Sequence variants of a minibinder against a DUF2493 domain-containing protein

The surface covered by the binder spanned two helices and their adjoining loops on a DUF2493 domain-containing protein from Actinomycetes. It presented a row of acidic side chains beside a hydrophobic patch formed by a phenylalanine and a tryptophan.

Target sequence: MRILVTGSRAWQDVDAIVDALDEAYFGSQCQEPVTVVHGGCPDGADIMAAAWIRRTRDAGWAITEERHPADWQKHGKAAGFRRNAEMVDAGADLCLAFINPCSKRGCPDPQPHGSHGASHTADLAEKAGIPVRRFPARDTRGGDAA

Starting binder, 65 residues: NKMKDRMELLMRYIKKGRLPAREVIKRLIKEAKKSLKEMEKDPKANKKDYDDMKELLKELEKSLQ

Co-folded model of the target and the binder:
């Protein structure tokens, strides 16, 4: 089983990362081996995923980490988007996307922010037929099962 | 003791009100029972770890009910 993690470099909610990965790993039918795939960024969702992987492996659970660092020196500003495409092309069974809310009223900025980069990976995953879970979680207020 | 650590991590997940897949729990119980039987045969086995793992096993078995 391959779990693709993508998210904003500005992502701050560690509990969302931990809860989602705990649920994906322990809530699955234990389809070992399990590989967690992420971009290897030193900040945000990627480093939080790396910390979860280390903690879970140190406790003796079988987890493999697969990092896809961007080659900024070779590809410049396009490195992040190329790396995101490479991760999706490598394949995954589930994508967890941790995307900071973009300001709906004031999102005129075409510059790629962490939110836009994570949205790019999630969109590519959906196009590839990979199930995507987006965070913050979807609104479930319509259901009585809360 | 890696088996004890595995059991403790899964129990923390359960104590948060989360439901592991039944296959995850069943597999861990099977492996824990094997580990406990091996510890019973080992005069060097840590008694505290053995007692802690027996209690964790009881809790894991309860979670399947």
């Amino acid at each position: 089983m391959r779990i693709l993690v993508t998210g904003s470099r500005a992502w701050q909610d560690v509990d969302a990362i931990v809860d989602a990965l705990d649920e994906a790993y322990f809530g699955s039918q234990c389809q070992e081996p399990v590989t967690v795939v992420h971009g290897g960024c030193p900040d945000g969702a990627d480093i939080m995923a790396a910390a979860w992987i280390r903690r879970t492996r140190d406790a003796g659970w079988a987890i493999t980490e697969e990092r896809h660092p961007a080659d900024w020196q070779k590809h410049g500003k396009a490195a992040g988007f190329r790396r995101n495409a490479e991760m999706v092309d490598a394949g995954a069974d589930l994508c967890l996307a941790f995307i900071n809310p973009c300001s709906k009223r004031g999102c005129p900025d075409p510059q790629p922010h962490g939110s836009h980069g994570a949205s790019h990976t999630a969109d590519l995953a959906e196009k590839a037929g990979i199930p995507v879970r987006r965070f913050p979680a979807r609104d479930t207020r319509g259901g009585d099962a809360a | 003791n890696k088996m004890k650590d595995r059991m403790e991590l899964l129990m923390r997940y359960i104590k948060k009100g989360r439901l592991p897949a039944r296959e995850v729990i069943k597999r861990l119980i099977k492996e824990a029972k094997k580990s406990l039987k091996e510890m019973e045969k080992d005069p060097k086995a840590n008694k505290k770890d053995y007692d802690d793992m027996k209690e964790l096993l009881k809790e894991l078995e309860k979670s399947l009910q």

All structures and effects on binding were computed with a model, and none was measured.

In the starting complex, L9 and L10 on the binder's first helix rested against target F26 and W61, while V24 and L28 on its second helix also met W61. Between those helices, binder R18 formed a salt bridge with target D19. Each design was made from, and compared with, the parent sequence, meaning the best binder up to that point. All mutations were in the binder.

1. With Y13R, in the first helix, predicted binding was reduced. The tyrosine had lain against target D22, E23 and F26 and made a hydrogen bond to E23. Arginine might have seemed a natural partner for those acids, but the model could not place this design reliably, suggesting that complementary charge alone was not enough here.

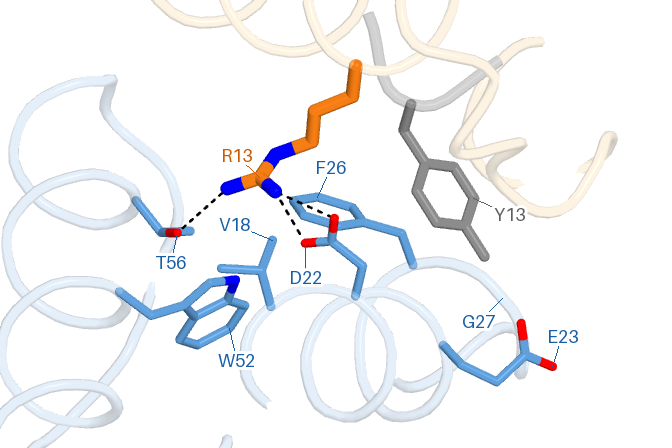
Y13R near target D22, E23 and F26, with the old side chain in gray, the new one in orange and target residues in blue. Here and below, any dashes link polar atoms that lie close in one sampled model; a bond that most other predictions lack is treated as absent in the text.

2. With Y13N, the modelled interface improved greatly. Asparagine kept contact with target D22 and F26 but gave up E23, and binder A21 lost its backbone hydrogen bond to F26. Meanwhile, binder R18 settled against target D22 and E23 and gained a hydrogen bond to the D19 backbone. A compact polar residue probably left the arginine more room on the acidic helix. This design became the parent sequence.

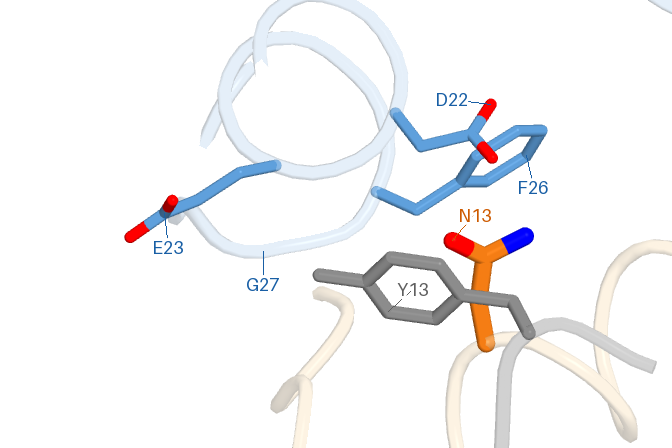
Y13N beside target D22, E23, F26 and G27.

3. K16E and L28Q together were strongly disfavored by the calculation. In the parent sequence, binder K16 formed a salt bridge with target D19, and binder L28 lay against target W61. No dependable pose emerged for the double mutant. Either charge repulsion or the loss of a hydrophobic contact could have been responsible.

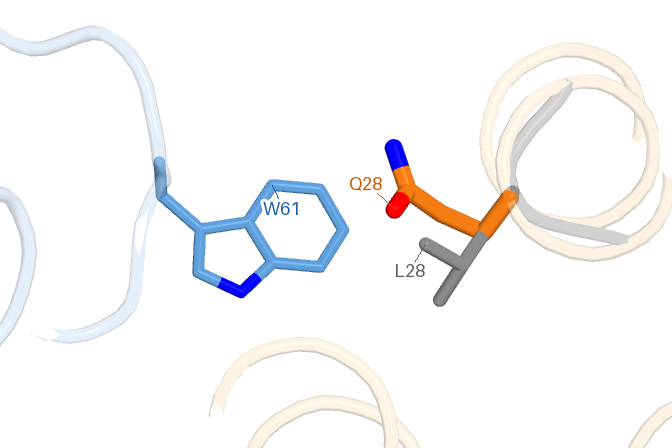
L28Q near target W61, with the variant laid onto the parent's pose.

4. K2P, at the start of the first helix, was predicted to destabilize the complex. Lysine had donated a hydrogen bond to the backbone of target D58, whereas proline only grazed target A59. A new salt bridge between binder R18 and target D22 apparently did not make up for the looser contact at the helix tip.

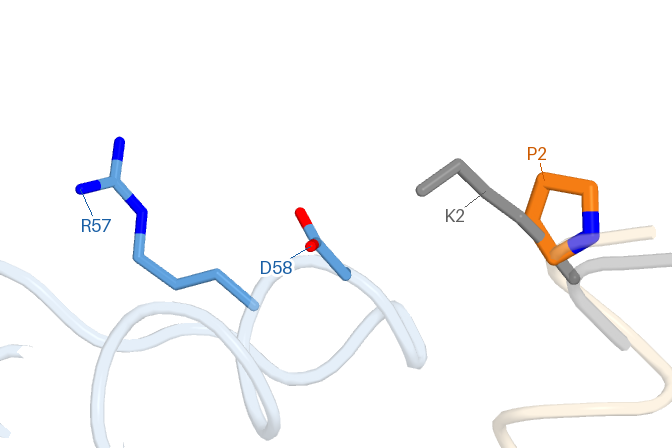
K2P alongside target R57 and D58.

5. Predicted affinity decreased sharply with the loop mutation R18K. Arginine had engaged both the side chain and the backbone of target D19 while lying across D22, E23 and G27. Lysine preserved the charge, yet the binder's placement became uncertain. The site therefore seemed to depend on arginine's flat guanidinium group, which can donate hydrogen bonds over a wider span.

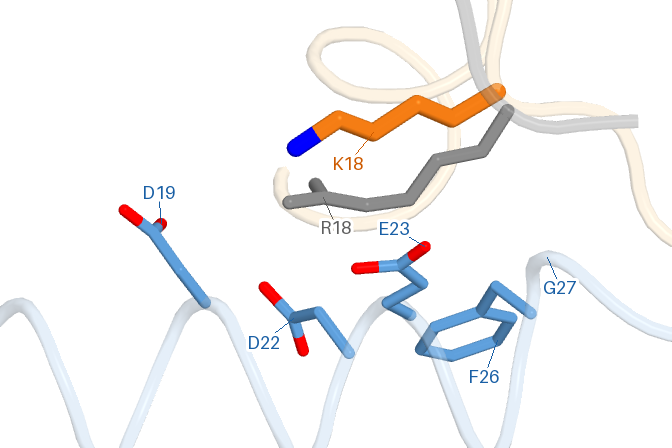
R18K superimposed on the parent's pose, among target D19, D22, E23, F26 and G27.

6. Predicted affinity increased with L28V, in the second helix. Valine touched target W61 just as leucine had, and binder K2 gained contact with target G60. The shorter hydrophobic side chain may have let the binder sit more comfortably around the tryptophan. L28V joined Y13N in the parent sequence.

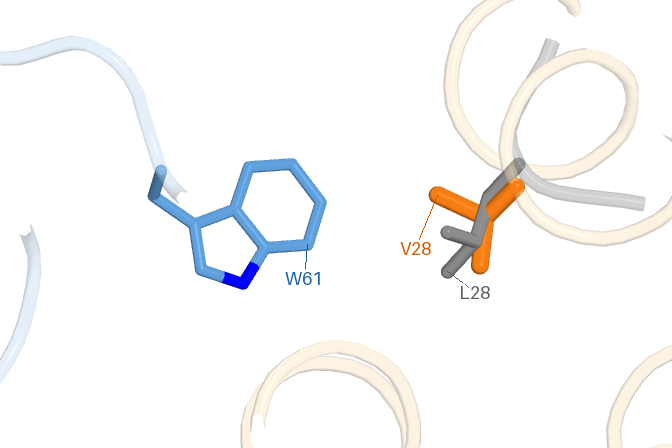
L28V next to target W61.

7. K2P, tried on this new parent sequence, was again disfavored by the calculation. The lysine's contact with target G60 gave way to glancing contacts with D58 and A59, and binder R6 lost backbone hydrogen bonds to target A59 and W61. Proline's rigid ring may have altered how the helix tip met this part of the target.

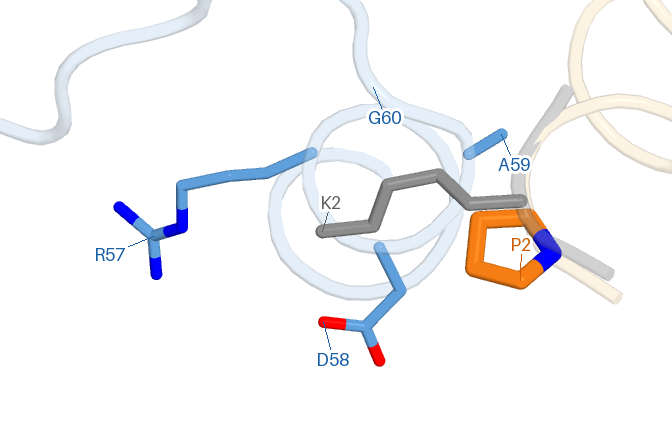
K2P with target R57, D58, A59 and G60.

8. The modelled interface deteriorated markedly when R12W and N13H were combined in the first helix. Binder R12 had sat near the like charge of target R55, and binder N13 against target D22 and F26. Removing the repulsion might have helped, but the design had no reliable bound structure. Either larger ring could have crowded the interface, and their effects could not be separated.

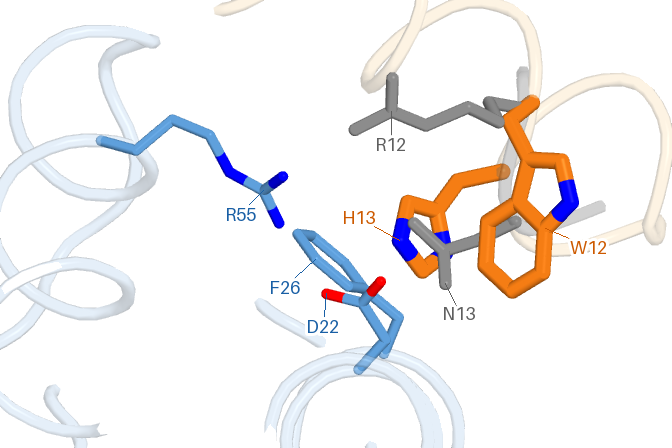
R12W and N13H near target D22, F26 and R55.

9. P20V left predicted binding essentially unchanged. This loop proline had only skimmed target F26, S28 and Q29, while valine made firmer contact with F26. The added hydrophobic contact brought no clear advantage, so the parent sequence kept its proline.

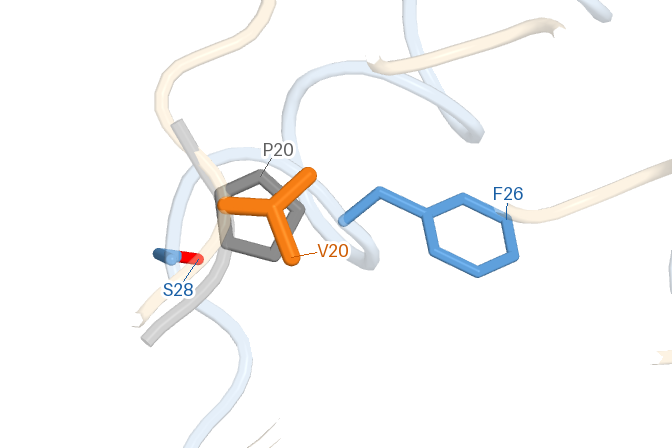
P20V beside target F26 and S28.

10. K16T, near the end of the first helix, was predicted to destabilize the complex severely. The salt bridge to target D19 disappeared, and the short, neutral threonine found no lasting partner. Binder R6 also lost a backbone hydrogen bond to target W61. The lysine's reach and charge probably mattered, and their loss may also have contributed to the result of design 3.

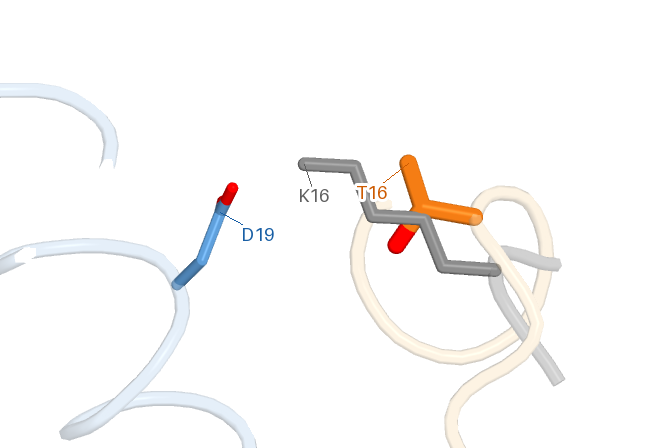
K16T opposite target D19.

11. Predicted binding was reduced by E59K, in the third helix. Neither glutamate nor lysine made sustained contact with the target, so the contacts did not explain the result. An indirect effect of the charge reversal on the binder's own fold remained a possibility.

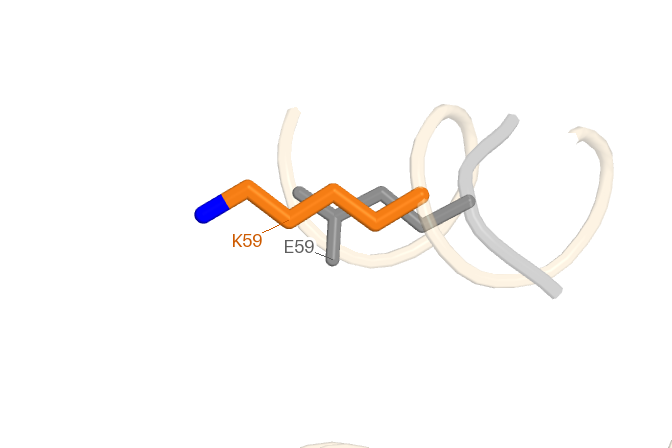
E59K, with no target residue close enough to be drawn.

12. The combination of K2P and L9I was predicted to stabilize the complex. In the first helix, isoleucine kept leucine's contacts with target F26 and R55 and exchanged T56 for W61, while proline again only brushed target D58 and A59. Binder D5 and E8 gained salt bridges to target R55. Binder R6 took over from D5 in resting against A59, although it lost the same backbone hydrogen bonds as in design 7. Since K2P alone had been disfavored on this parent sequence, the gain most likely came from L9I, though that mutation was never tested by itself. Both were carried forward.

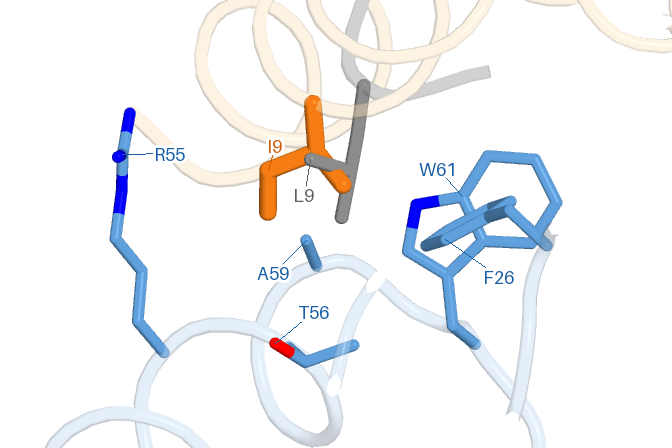
L9I among target F26, R55, T56, A59 and W61.

13. V28Y decreased predicted affinity. Tyrosine still reached target W61, but neighboring binder V24 no longer did. Binder R6 lost its hydrogen bond to the target G60 backbone and binder A21 its packing against target Q29, while binder R12 gained contact with target V18. The bulky ring seemed to displace its neighbors, consistent with the earlier preference for valine over leucine.

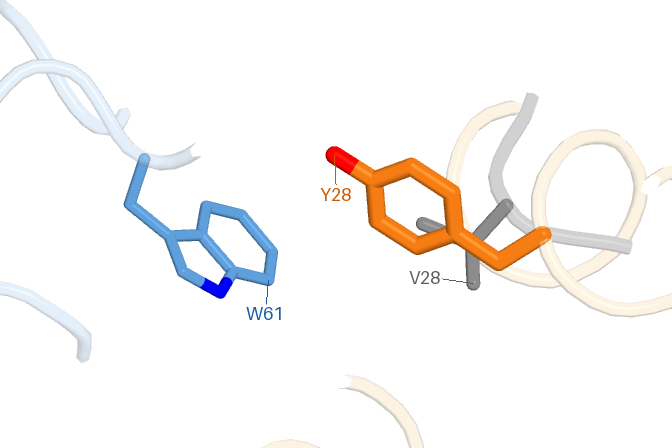
V28Y alongside target W61.

14. Pairing L10Y with V24L greatly reduced predicted binding. Both original residues had touched target W61, from the first and second helices respectively. Tyrosine maintained that contact, but the new leucine had no consistent partner. Among other shifts, binder I9 parted from target R55 and binder L19 met target F26. The space around W61 may have been too tight for the added bulk, although neither mutation could be singled out.

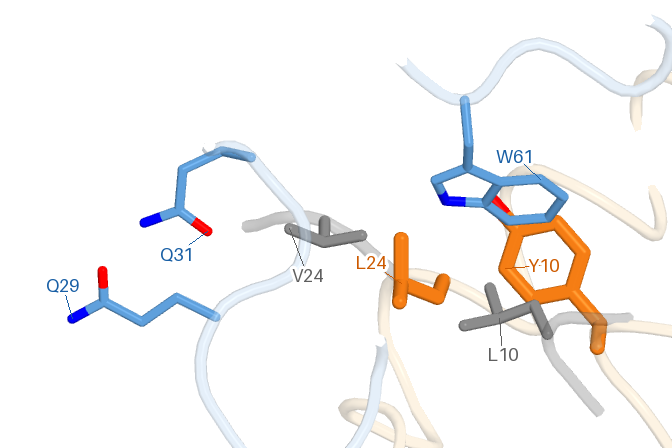
L10Y and V24L with target Q29, Q31 and W61.

15. The calculation strongly disfavored the loop mutations R18M and L19Y. Methionine lay against target E23 and F26 but could not reproduce arginine's salt bridges to D19 and E23 or its hydrogen bond to the D19 backbone. Binder Y19 gained a backbone hydrogen bond with target Q29, which leucine had scarcely reached, and binder K16 paired with target D22. Given R18K, losing arginine was a plausible cause, but a cost from L19Y was not excluded.

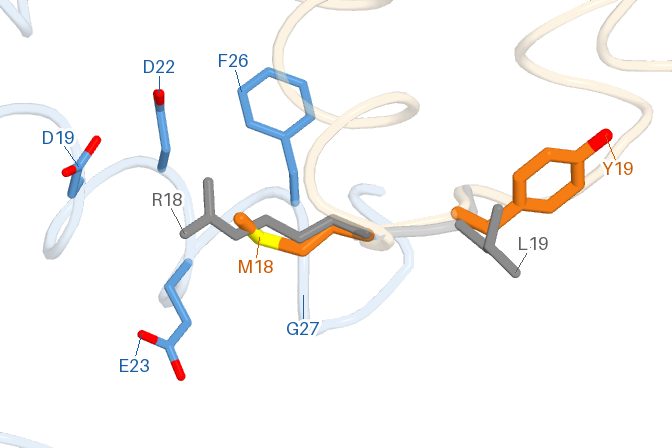
R18M and L19Y near target D19, D22, E23, F26 and G27.

16. With R6L and R12Y, both in the first helix, the modelled interface deteriorated substantially. Leucine lay against target A59, G60 and W61 but lacked arginine's hydrogen bonds to the A59 and G60 backbone. Tyrosine only grazed target D22, with which binder R12 had formed a salt bridge. The bridges from binder D5 and E8 to target R55 also vanished, while one appeared between binder R27 and target E32. Polar losses from either mutation could have accounted for the decline.

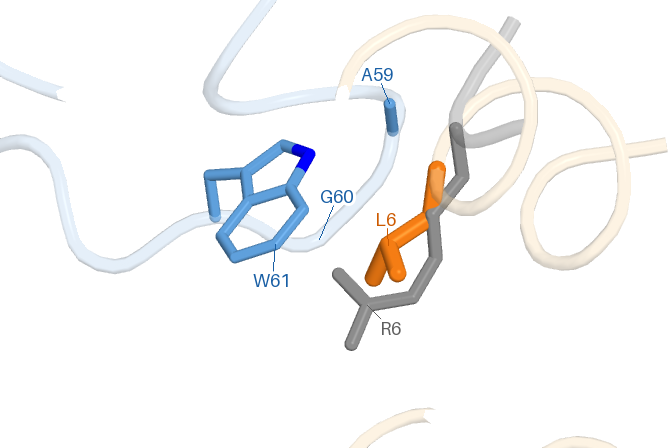
R6L beside target A59, G60 and W61.

17. Predicted affinity stayed about the same with K15R. Neither side chain at this first-helix position engaged the target steadily, and the exchange preserved the positive charge, which probably explained the indifference. The mutation was not retained.

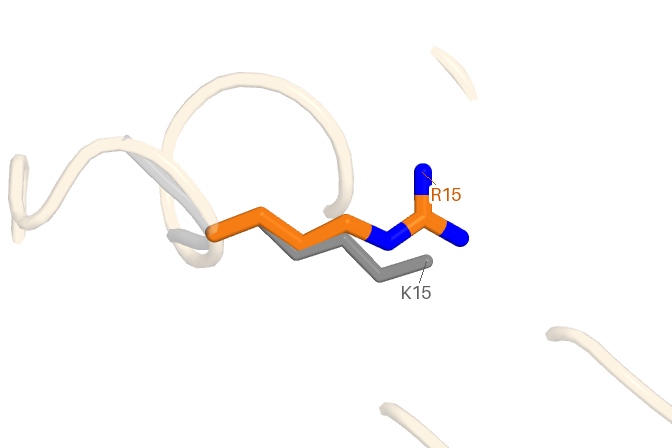
K15R, with no target residue near enough to appear.

18. R6F brought a large decrease in predicted affinity. Arginine had combined packing against target A59 and W61 with hydrogen bonds to the A59 and G60 backbone, and the model found no trustworthy placement for the phenylalanine design. As the R6L pair had also suggested, a hydrophobic side chain seemed a poor substitute for one able to donate hydrogen bonds here.

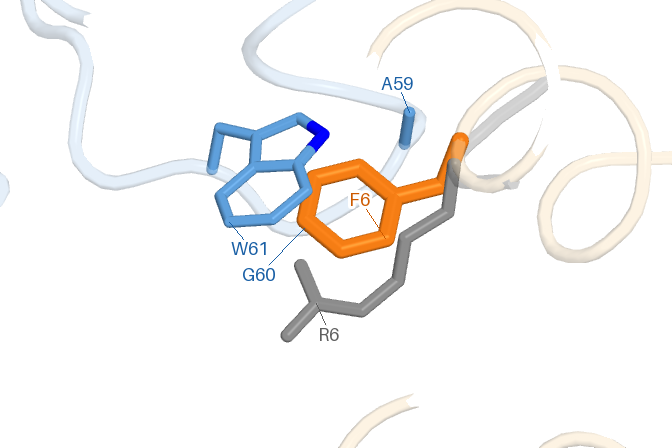
R6F overlaid on the parent's pose, near target A59, G60 and W61.

19. L19E made no appreciable difference to predicted binding. The loop leucine had made only slight contact with target Q29, and glutamate was similarly peripheral to F26 and Q29. Binder A21 lost its packing against Q29 at no evident cost, suggesting a tolerant edge of the interface. The parent sequence was kept.

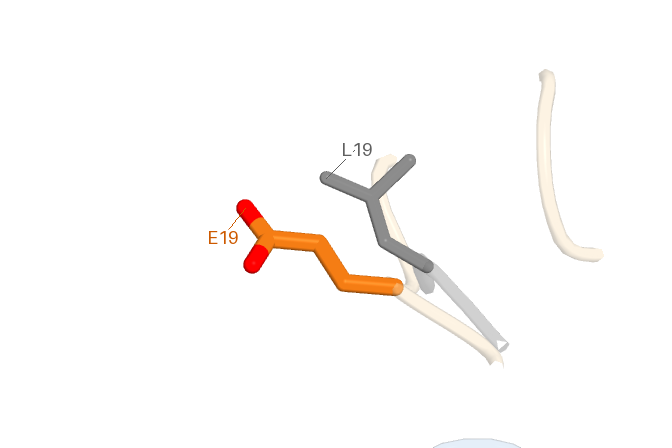
L19E, with no target residue within drawing distance.

The best binder overall was design 12, which carried K2P, L9I, Y13N and L28V. Its interface was modelled with confidence, and its predicted binding was greatly improved over that of the starting binder.

Final sequence: NPMKDRMEILMRNIKKGRLPAREVIKRVIKEAKKSLKEMEKDPKANKKDYDDMKELLKELEKSLQ

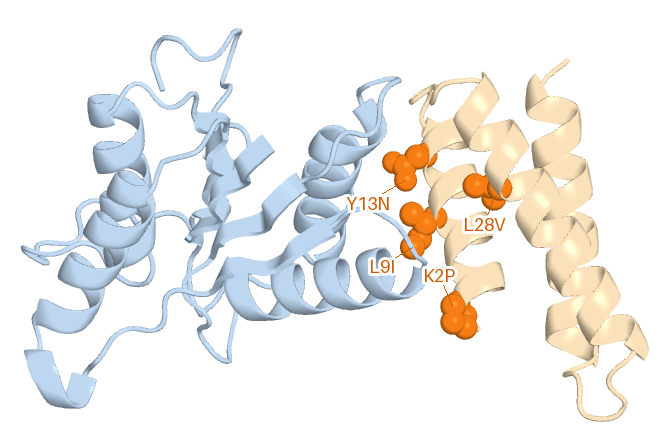
The whole final complex, with the target in pale blue, the binder in pale orange and the side chains that differ from the start as orange spheres.

Along the target's acidic helix, the predictions favored long, positively charged side chains: binder K16 reaching target D19, and binder R18 spanning D19 and E23. Even lysine could not replace that arginine. Nearby, binder position 13 did best with a compact asparagine against target D22 and F26, in preference to tyrosine or arginine.

Over target F26 and W61, the predictions favored aliphatic residues of modest size, namely binder I9, L10, V24 and V28. Beside that patch, they favored arginine at binder position 6 to donate hydrogen bonds to the backbone of target A59 and G60. Acidic binder residues D5 and E8 complemented target R55, although neither was varied.

The changes to avoid, according to the calculation, were removing the charge from binder position 16, replacing arginine at binder positions 6 or 18, and adding bulk around target W61. K2P on its own and E59K were also disfavored, whereas binder positions 15, 19 and 20 tolerated the single mutations tried without any clear predicted benefit.